The starting design is a nanobody against a putative transposase helix-turn-helix domain-containing protein from Betaproteobacteria. Residues are numbered sequentially along each chain, without an antibody numbering scheme.

Target: MRTLLRIRLNTTPEQKDRLLALQAAFARVCNTLAPIVRESRCWNRVALHHMTYRQLREQFPEIGSQMVCNAIYSVCRASRLVYQHPKSPFNLTRLGERPLPLLRFADSCPVYFDRHTLSLKAGQVSMYTLDGRMRFQLELRAEDEQAFHVQRLREIVLSRQLDGGFELAFWFAEADDRTAAAPPHGADEIPAYLMVEETA

Starting design: EVQLVESGGGLVQPGGSLRLSCAASGFTLSRYAMSWVRQAPGKGLEWVSYIIARLNFINYADSVKGRFTISRDNSKNTLYLQMNSLRAEDTASYYCARFSGSDPDKMVWGQGTLVTVSS

Computed backbone of the complex, before any changes:
């Protein structure tokens, strides 16, 4: 069974500019959420959605409703990594009663998608952008196509690589595995796109 | 130790009012997102209201907007829920909750106070 499928996107310069714009817009939503998480000490996805979704829709009318939900997911995921991971220097147990540090998301932050914002049919990806859907024809191996049919898709992540290109990552679990944690997305270290602003 | 203790529930006629209190100890209430949550007999949990004191942020479920008011008194470390224009469907056990992180299991709950709206 497949755990992770990574697909490099072959973008035109115009497509690349559109993905950069999406990435920057997504970061702006995340950076609006981060101080709310800091002051509430809450990164439960359902609760944070109830607290913030209406305000985010009003503040970011240019961003689709499901992408706002995906930004809430992203901030909750980042908050778990920074505030709860045992190896994080900013873990709550190490901070004690001190205020939480503020998370800052760089414009290079990953963009999360779900089945409403990204679909794959007959090897064609159709994905949300600010200026309409963007499409890529992929040449998938048969075993990779099979994963989309028989496994549960946990996460879809658009990331900018070191060479400036874009990659989609598809994270899978077994069809009935409801206990799977969010994918780790690499090492235990705080990723470079997250800056952690300490407070006095 | 961290505790939440609710009080102020009781029997009230439709259209009546009650004020619930939630006394917090072992932590500073204003440093956390706080909530009122209710559970009607035989039903699941329903989030009633949220407050983030340091942001002056307050939100309500649509079912209670305009009738219920969440507030706090930081000097008493106490959260309140003023409930006006009560209806039969407001009958529930009301719980005060403190959020902590992402895990529902790490939320701190009180033992609840019963509100019954009945003729």
């Amino acid at each position: 069974m497949r755990t992770l499928l990574r697909i490099r996107l072959n973008t035109t310069p115009e497509q690349k500019d559109r993905l950069l714009a999406l990435q920057a817009a997504f970061a702006r939503v995340c950076n609006t959420l981060a101080p709310i998480v800091r002051e509430s000490r809450c990164w439960n996805r359902v609760a944070l959605h109830h607290m913030t979704y209406r305000q985010l829709r009003e503040q970011f009318p240019e961003i689709g409703s499901q992408m706002v939900c995906n930004a809430i997911y992203s901030v909750c995921r980042a908050s778990r990594l920074v505030y709860q991971h045992p190896k994080s220097p900013f873990n709550l147990t190490r901070l004690g009663e001190r205020p939480l540090p503020l998370l800052r998301f760089a414009d290079s932050c990953p963009v999360y998608f779900d089945r409403h914002t990204l679909s794959l049919k007959a090897g064609q990806v159709s994905m949300y952008t600010l200026d309409g859907r963007m499409r890529f024809q992929l040449e998938l191996r048969a075993e990779d196509e099979q994963a989309f049919h028989v496994q549960r898709l946990r996460e879809i992540v658009l990331s900018r690589q070191l060479d400036g290109g874009f990659e989609l990552a598809f994270w899978f679990a077994e069809a009935d595995d409801r206990t799977a944690a969010a994918p780790p997305h690499g090492a235990d270290e705080i990723p470079a796109y997250l800056m952690v602003e300490e407070t006095a | 130790e961290v505790q939440l203790v609710e009080s102020g529930g009781g029997l009230v006629q439709p259209g009546g009012s009650l004020r619930l209190s939630c006394a917090a100890s072992g932590f500073t209430l204003s440093r956390y997102a706080m909530s009122w949550v209710r559970q009607a007999p035989g039903k699941g949990l329903e989030w009633v209201s949220y407050i983030i004191a340091r942001l002056n942020f307050i939100n309500y479920a649509d079912s209670v907007k305009g009738r219920f008011t969440i507030s706090r008194d930081n000097s008493k470390n106490t959260l309140y829920l003023q409930m006006n224009s009560l209806r039969a469907e407001d009958t529930a056990s009301y719980y005060c909750a403190r959020f902590s992180g992402s895990d529902p299991d790490k939320m701190v709950w009180g033992q609840g106070t019963l509100v019954t709206v009945s003729s």

The binder's CDR3 lies along the target's R41–N44 loop, where G101 makes backbone hydrogen bonds and S102 reaches toward target R80 and Q84. CDR2 covers the helical target residues I36, E39, S40, H50 and M51, while A33 in CDR1 bonds backbone to backbone with target S40. All structures and outcomes here are model predictions, with no experimental test behind them.

## Mutant 1: S102D

The interaction made by S102D is predicted to gain strength over the starting design. The CDR3 serine hydrogen-bonds to target R80, Q84 and N44. Aspartate keeps the latter two bonds and forms a salt bridge with R80. Pairing a carboxylate with that arginine likely explains the gain, and the mutation is carried forward.

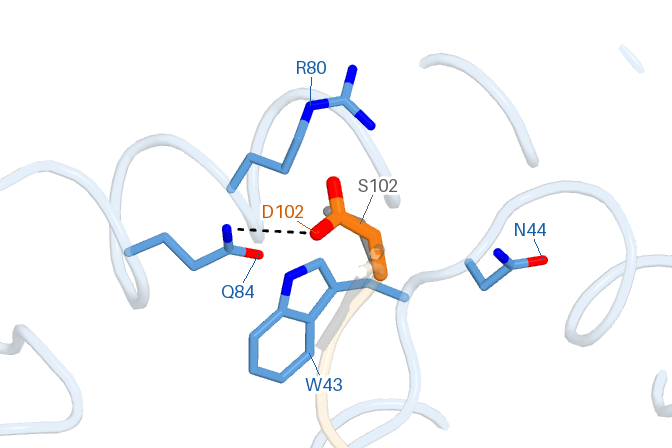
S102D beside target W43, N44, R80 and Q84, with the old side chain gray, the new one orange and target residues blue. In every panel, a dashed line is a polar contact in that particular model; a bond that most other predictions lack is treated as absent in the text.

## Mutant 2: M107F

For M107F, predicted binding shows a gain over the running best. The CDR3 methionine has no stable target contact, whereas phenylalanine rests against target N44. The flat, rigid ring may cover this edge of the loop better than a flexible chain does. F107 is kept.

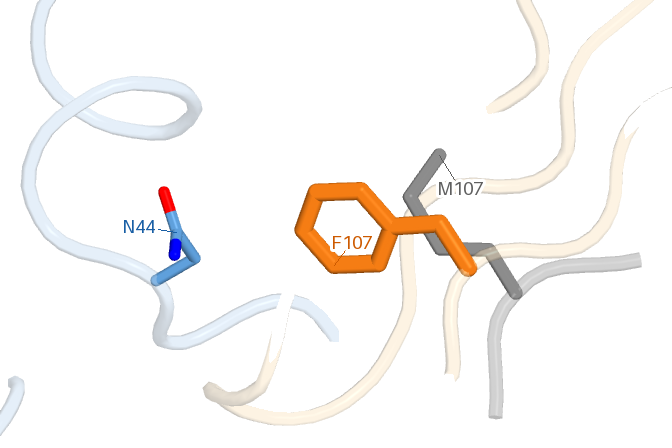
M107F with target N44.

## Mutant 3: R31N/P104W

In R31N/P104W, the modelled interaction is about preserved. In CDR1, asparagine replaces arginine's hydrogen bond to the target E97 backbone with its own bond to that residue. In CDR3, proline only grazes target N44, while tryptophan lies against N44 and V46. Binder A33 loses contact with target M51. The added surface brings no net benefit, and neither mutation is kept.

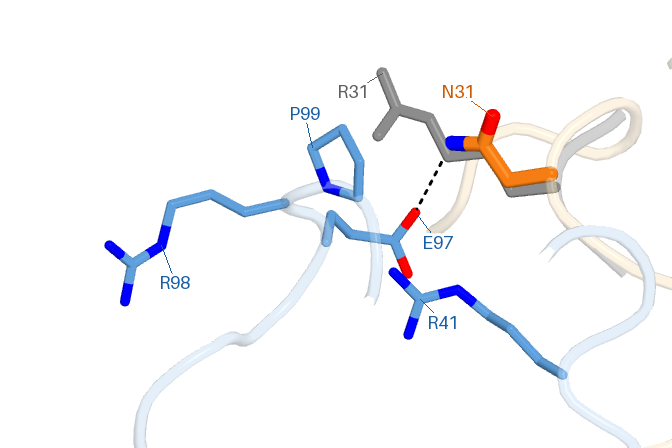
R31N near target R41, E97, R98 and P99.

## Mutant 4: G101R

Comparing G101R with the running best, the predicted advantage goes to the running best by a wide margin. This CDR3 glycine bonds through its backbone to target R41, W43 and N44, and with arginine no reliable pose emerges. So close an approach probably leaves little room for a long side chain. Glycine stays.

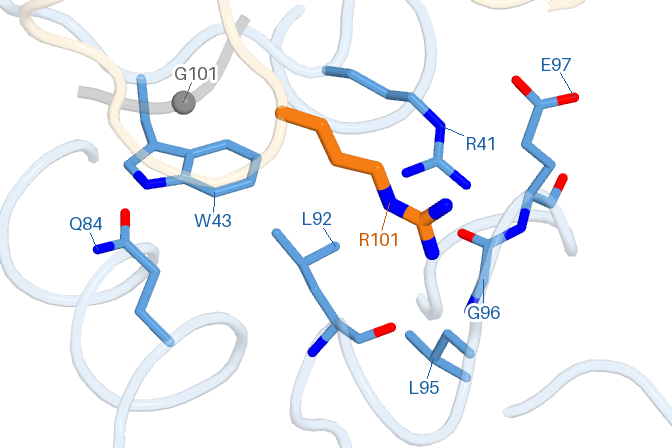
G101R laid onto the earlier design's pose, with target R41, W43, Q84 and L92 among the residues drawn.

## Mutant 5: Y32L

Y32L is predicted to leave the binder about equally potent. The CDR1 tyrosine leans on target R41 and hydrogen-bonds to E97, while leucine merely brushes E97. Binder A33 also loses its backbone bond to target S40. New contacts, from binder W47 to target A47 and from binder N59 to the target M51 backbone, may compensate. The running best keeps tyrosine.

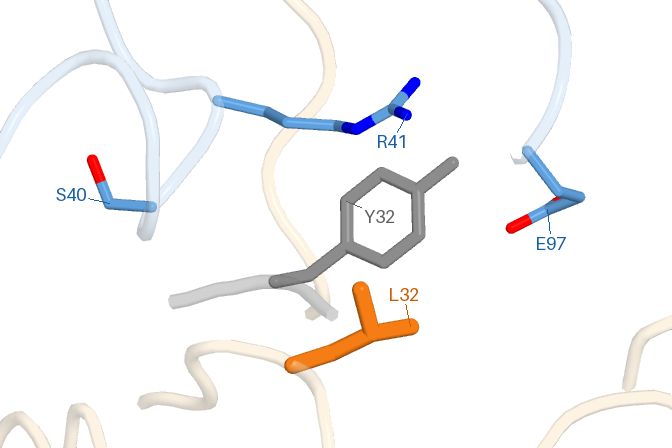
Y32L with target S40, R41 and E97.

## Mutant 6: I52G

I52G is expected to bind less strongly than the running best. The CDR2 isoleucine sits against target E39 and S40, but glycine hardly reaches E39, and binder A33 loses its bond to S40. Neighbouring A53 and F57 pick up contacts, apparently too little to replace the branched side chain. The mutation is dropped.

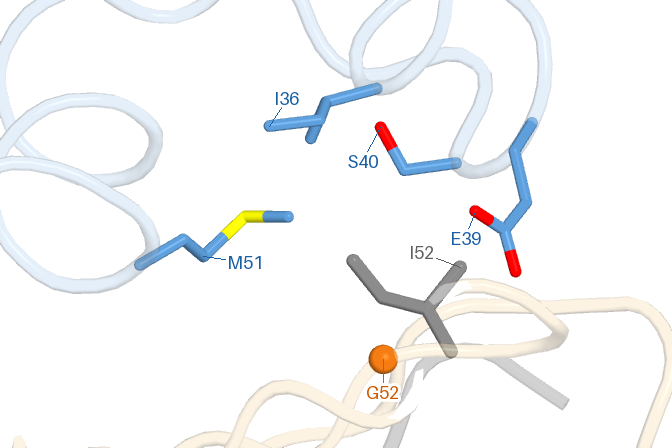
I52G with target I36, E39, S40 and M51.

## Mutant 7: A33S

The modelled interaction of A33S loses strength against the running best. Alanine touches target S40 and M51 and makes the backbone bond to S40; serine retains only the packing against S40. A hydroxyl may be poorly accommodated in this snug spot beside a methionine. Alanine stays.

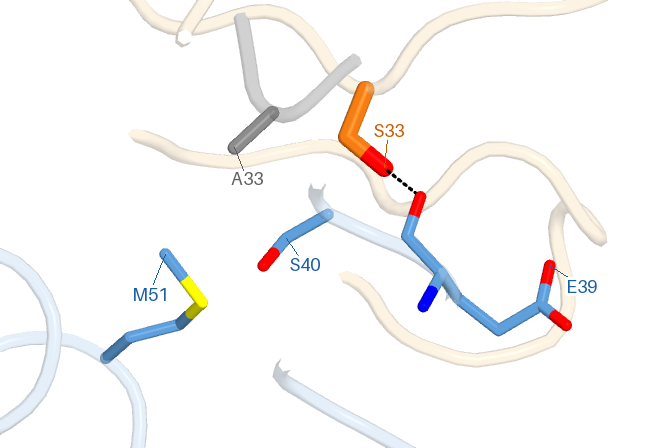
A33S with target E39, S40 and M51.

## Mutant 8: G101V

For G101V, computed binding shows a loss relative to the running best. Valine contacts target L92 and bonds through its backbone to Q84, but glycine's bonds to the target loop disappear. Binder D102 also loses its salt bridge to target R80. As with arginine, a side chain here seems to prevent CDR3 from seating closely, so G101 is retained.

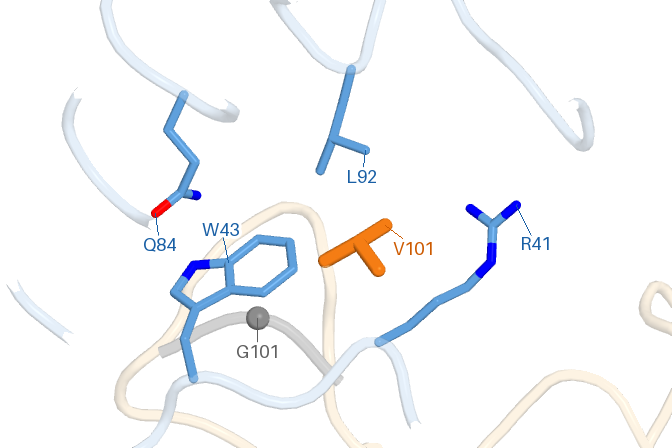
G101V with target R41, W43, Q84 and L92.

## Mutant 9: F107A

In F107A, the predicted interaction is greatly weakened. Alanine cannot reach target N44 as the ring does. Methionine also lacks a stable contact here, so this alone hardly explains so large a loss; bulk may additionally support the shape of CDR3. Phenylalanine stays.

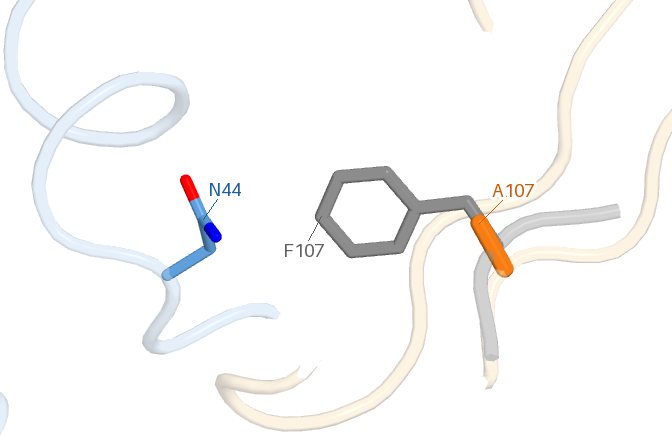
F107A with target N44.

## Mutant 10: L29I/F99L

Between L29I/F99L and the running best, the predicted advantage goes to the mutant. Position 29 in CDR1 has no lasting target contact with either residue. In CDR3, leucine keeps phenylalanine's contact with target C42 but gives up M51, while binder Y50 and N59 gain hydrogen bonds to target H50. A smaller hydrophobe may let CDR2 settle, though neither mutation is tested alone. Both are carried forward.

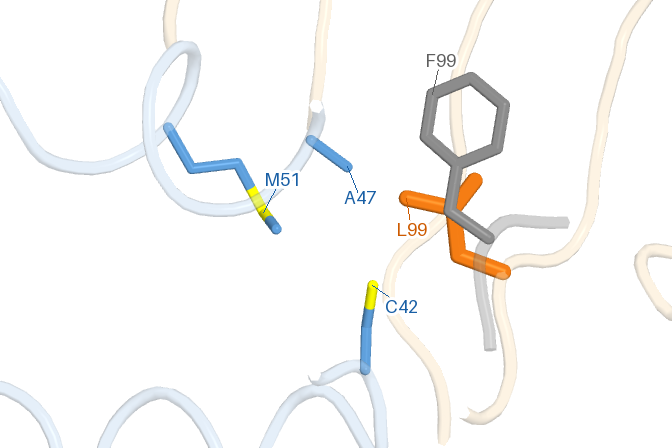
F99L with target C42, A47 and M51.

## Mutant 11: R31S/L99Q

R31S/L99Q is predicted to make the binder far less potent, and it yields no trustworthy pose. Binder R31 only skims target E39, R41 and E97 in the running best, while L99 rests on C42. Placing a polar amide where both phenylalanine and leucine fit is the likelier cause, but R31S may contribute. Neither is kept.

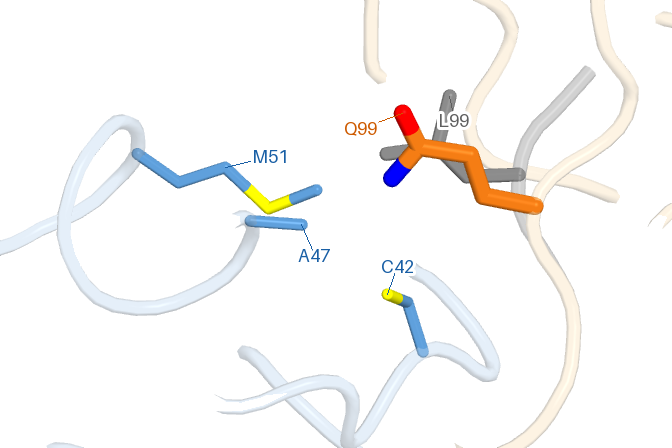
L99Q with target C42, A47 and M51.

## Mutant 12: I52L/D102S

I52L/D102S is expected to bind much less strongly than the running best. Isoleucine spans target E39, S40 and M51, whereas leucine touches only S40. Serine stays against target W43 and R80 and bonds to Q84, but loses the salt bridge. Binder R54 also comes near the like-charged target R38. The outcome agrees with the earlier preference for aspartate, but leucine's share is unknown. Both are dropped.

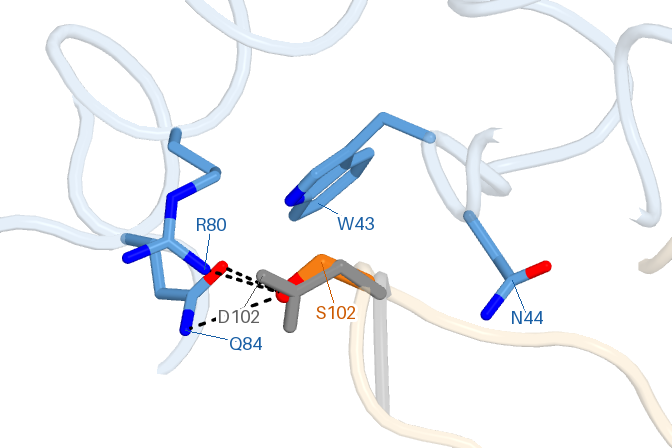
D102S with target W43, N44, R80 and Q84.

## Mutant 13: S30T/F57L

The interaction made by S30T/F57L is predicted to gain strength over the running best. Neither serine nor threonine at CDR1 position 30 holds a target contact. In CDR2, leucine lies on target M51 as phenylalanine does, and binder N59 loses its bond to the target H50 backbone. These contacts do not explain the gain or show which mutation supplies it. Both are kept.

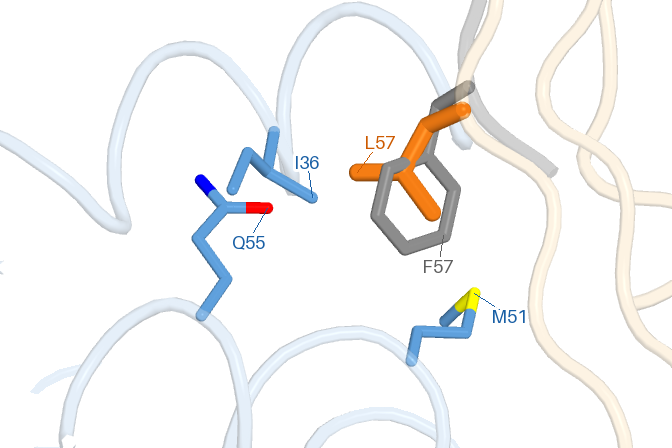
F57L with target I36, M51 and Q55.

## Mutant 14: A53I/K106E

For A53I/K106E, predicted binding is roughly at parity with the running best. Position 53 in CDR2 and position 106 in CDR3 make no persistent target contact before or after, which may be why added bulk and a reversed charge pass with little net effect. Neither is kept.

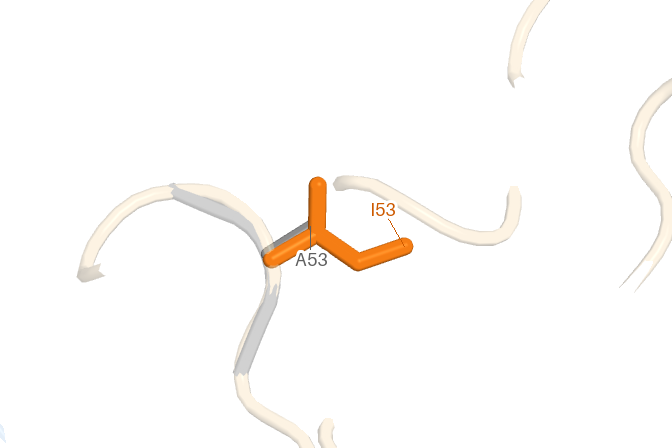
A53I, with no target residue close enough to be drawn.

## Mutant 15: L55N

In L55N, the modelled interaction is weakened. The CDR2 leucine lies against target I36 and E39, and asparagine holds neither contact. A polar amide is probably a poor partner for the isoleucine and the nonpolar stem of the glutamate. Leucine stays.

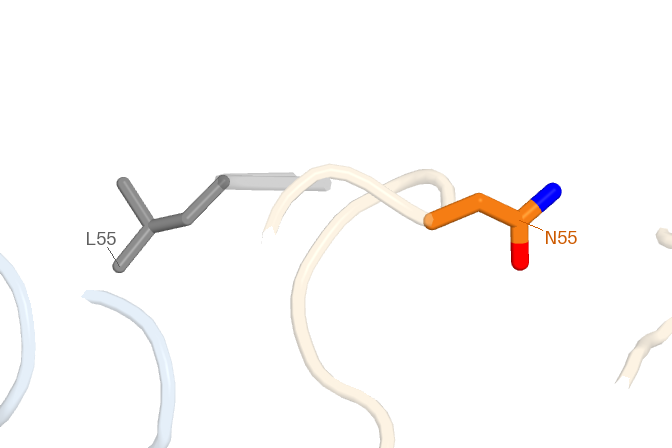
L55N, with the old binder laid onto the new pose and no target residue close enough to be drawn.

## The resulting design

The overall best is mutant 13, carrying L29I/S30T/F57L/F99L/S102D/M107F. It has a confidently modelled interface and is predicted to bind far better than the starting design.

Final design: EVQLVESGGGLVQPGGSLRLSCAASGFTITRYAMSWVRQAPGKGLEWVSYIIARLNLINYADSVKGRFTISRDNSKNTLYLQMNSLRAEDTASYYCARLSGDDPDKFVWGQGTLVTVSS

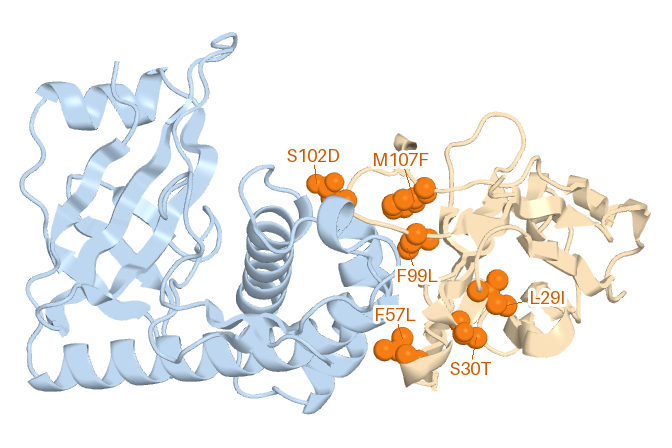
The whole final complex, with the target pale blue, the binder pale orange and side chains that differ from the start as orange spheres.

The predictions favor a CDR3 that sits tightly on the target's R41–N44 loop, with glycine at binder position 101 for backbone bonding, aspartate at 102 to meet target R80, and phenylalanine at 107 over target N44. Leucine at 99 suits target C42, although the evidence comes from paired mutations.

On the helical surface, they favor nonpolar binder side chains: a small A33 and a branched I52 against target S40 and M51, L55 against I36 and E39, and L57 on M51, with Y50 and framework W47 covering target H50. Binder positions 32, 53, 104 and 106 appear more tolerant of the changes tried. The predictions argue against adding a side chain at 101, removing the charge at 102, trimming 52 or 107, and placing polar residues at 33, 55 and probably 99.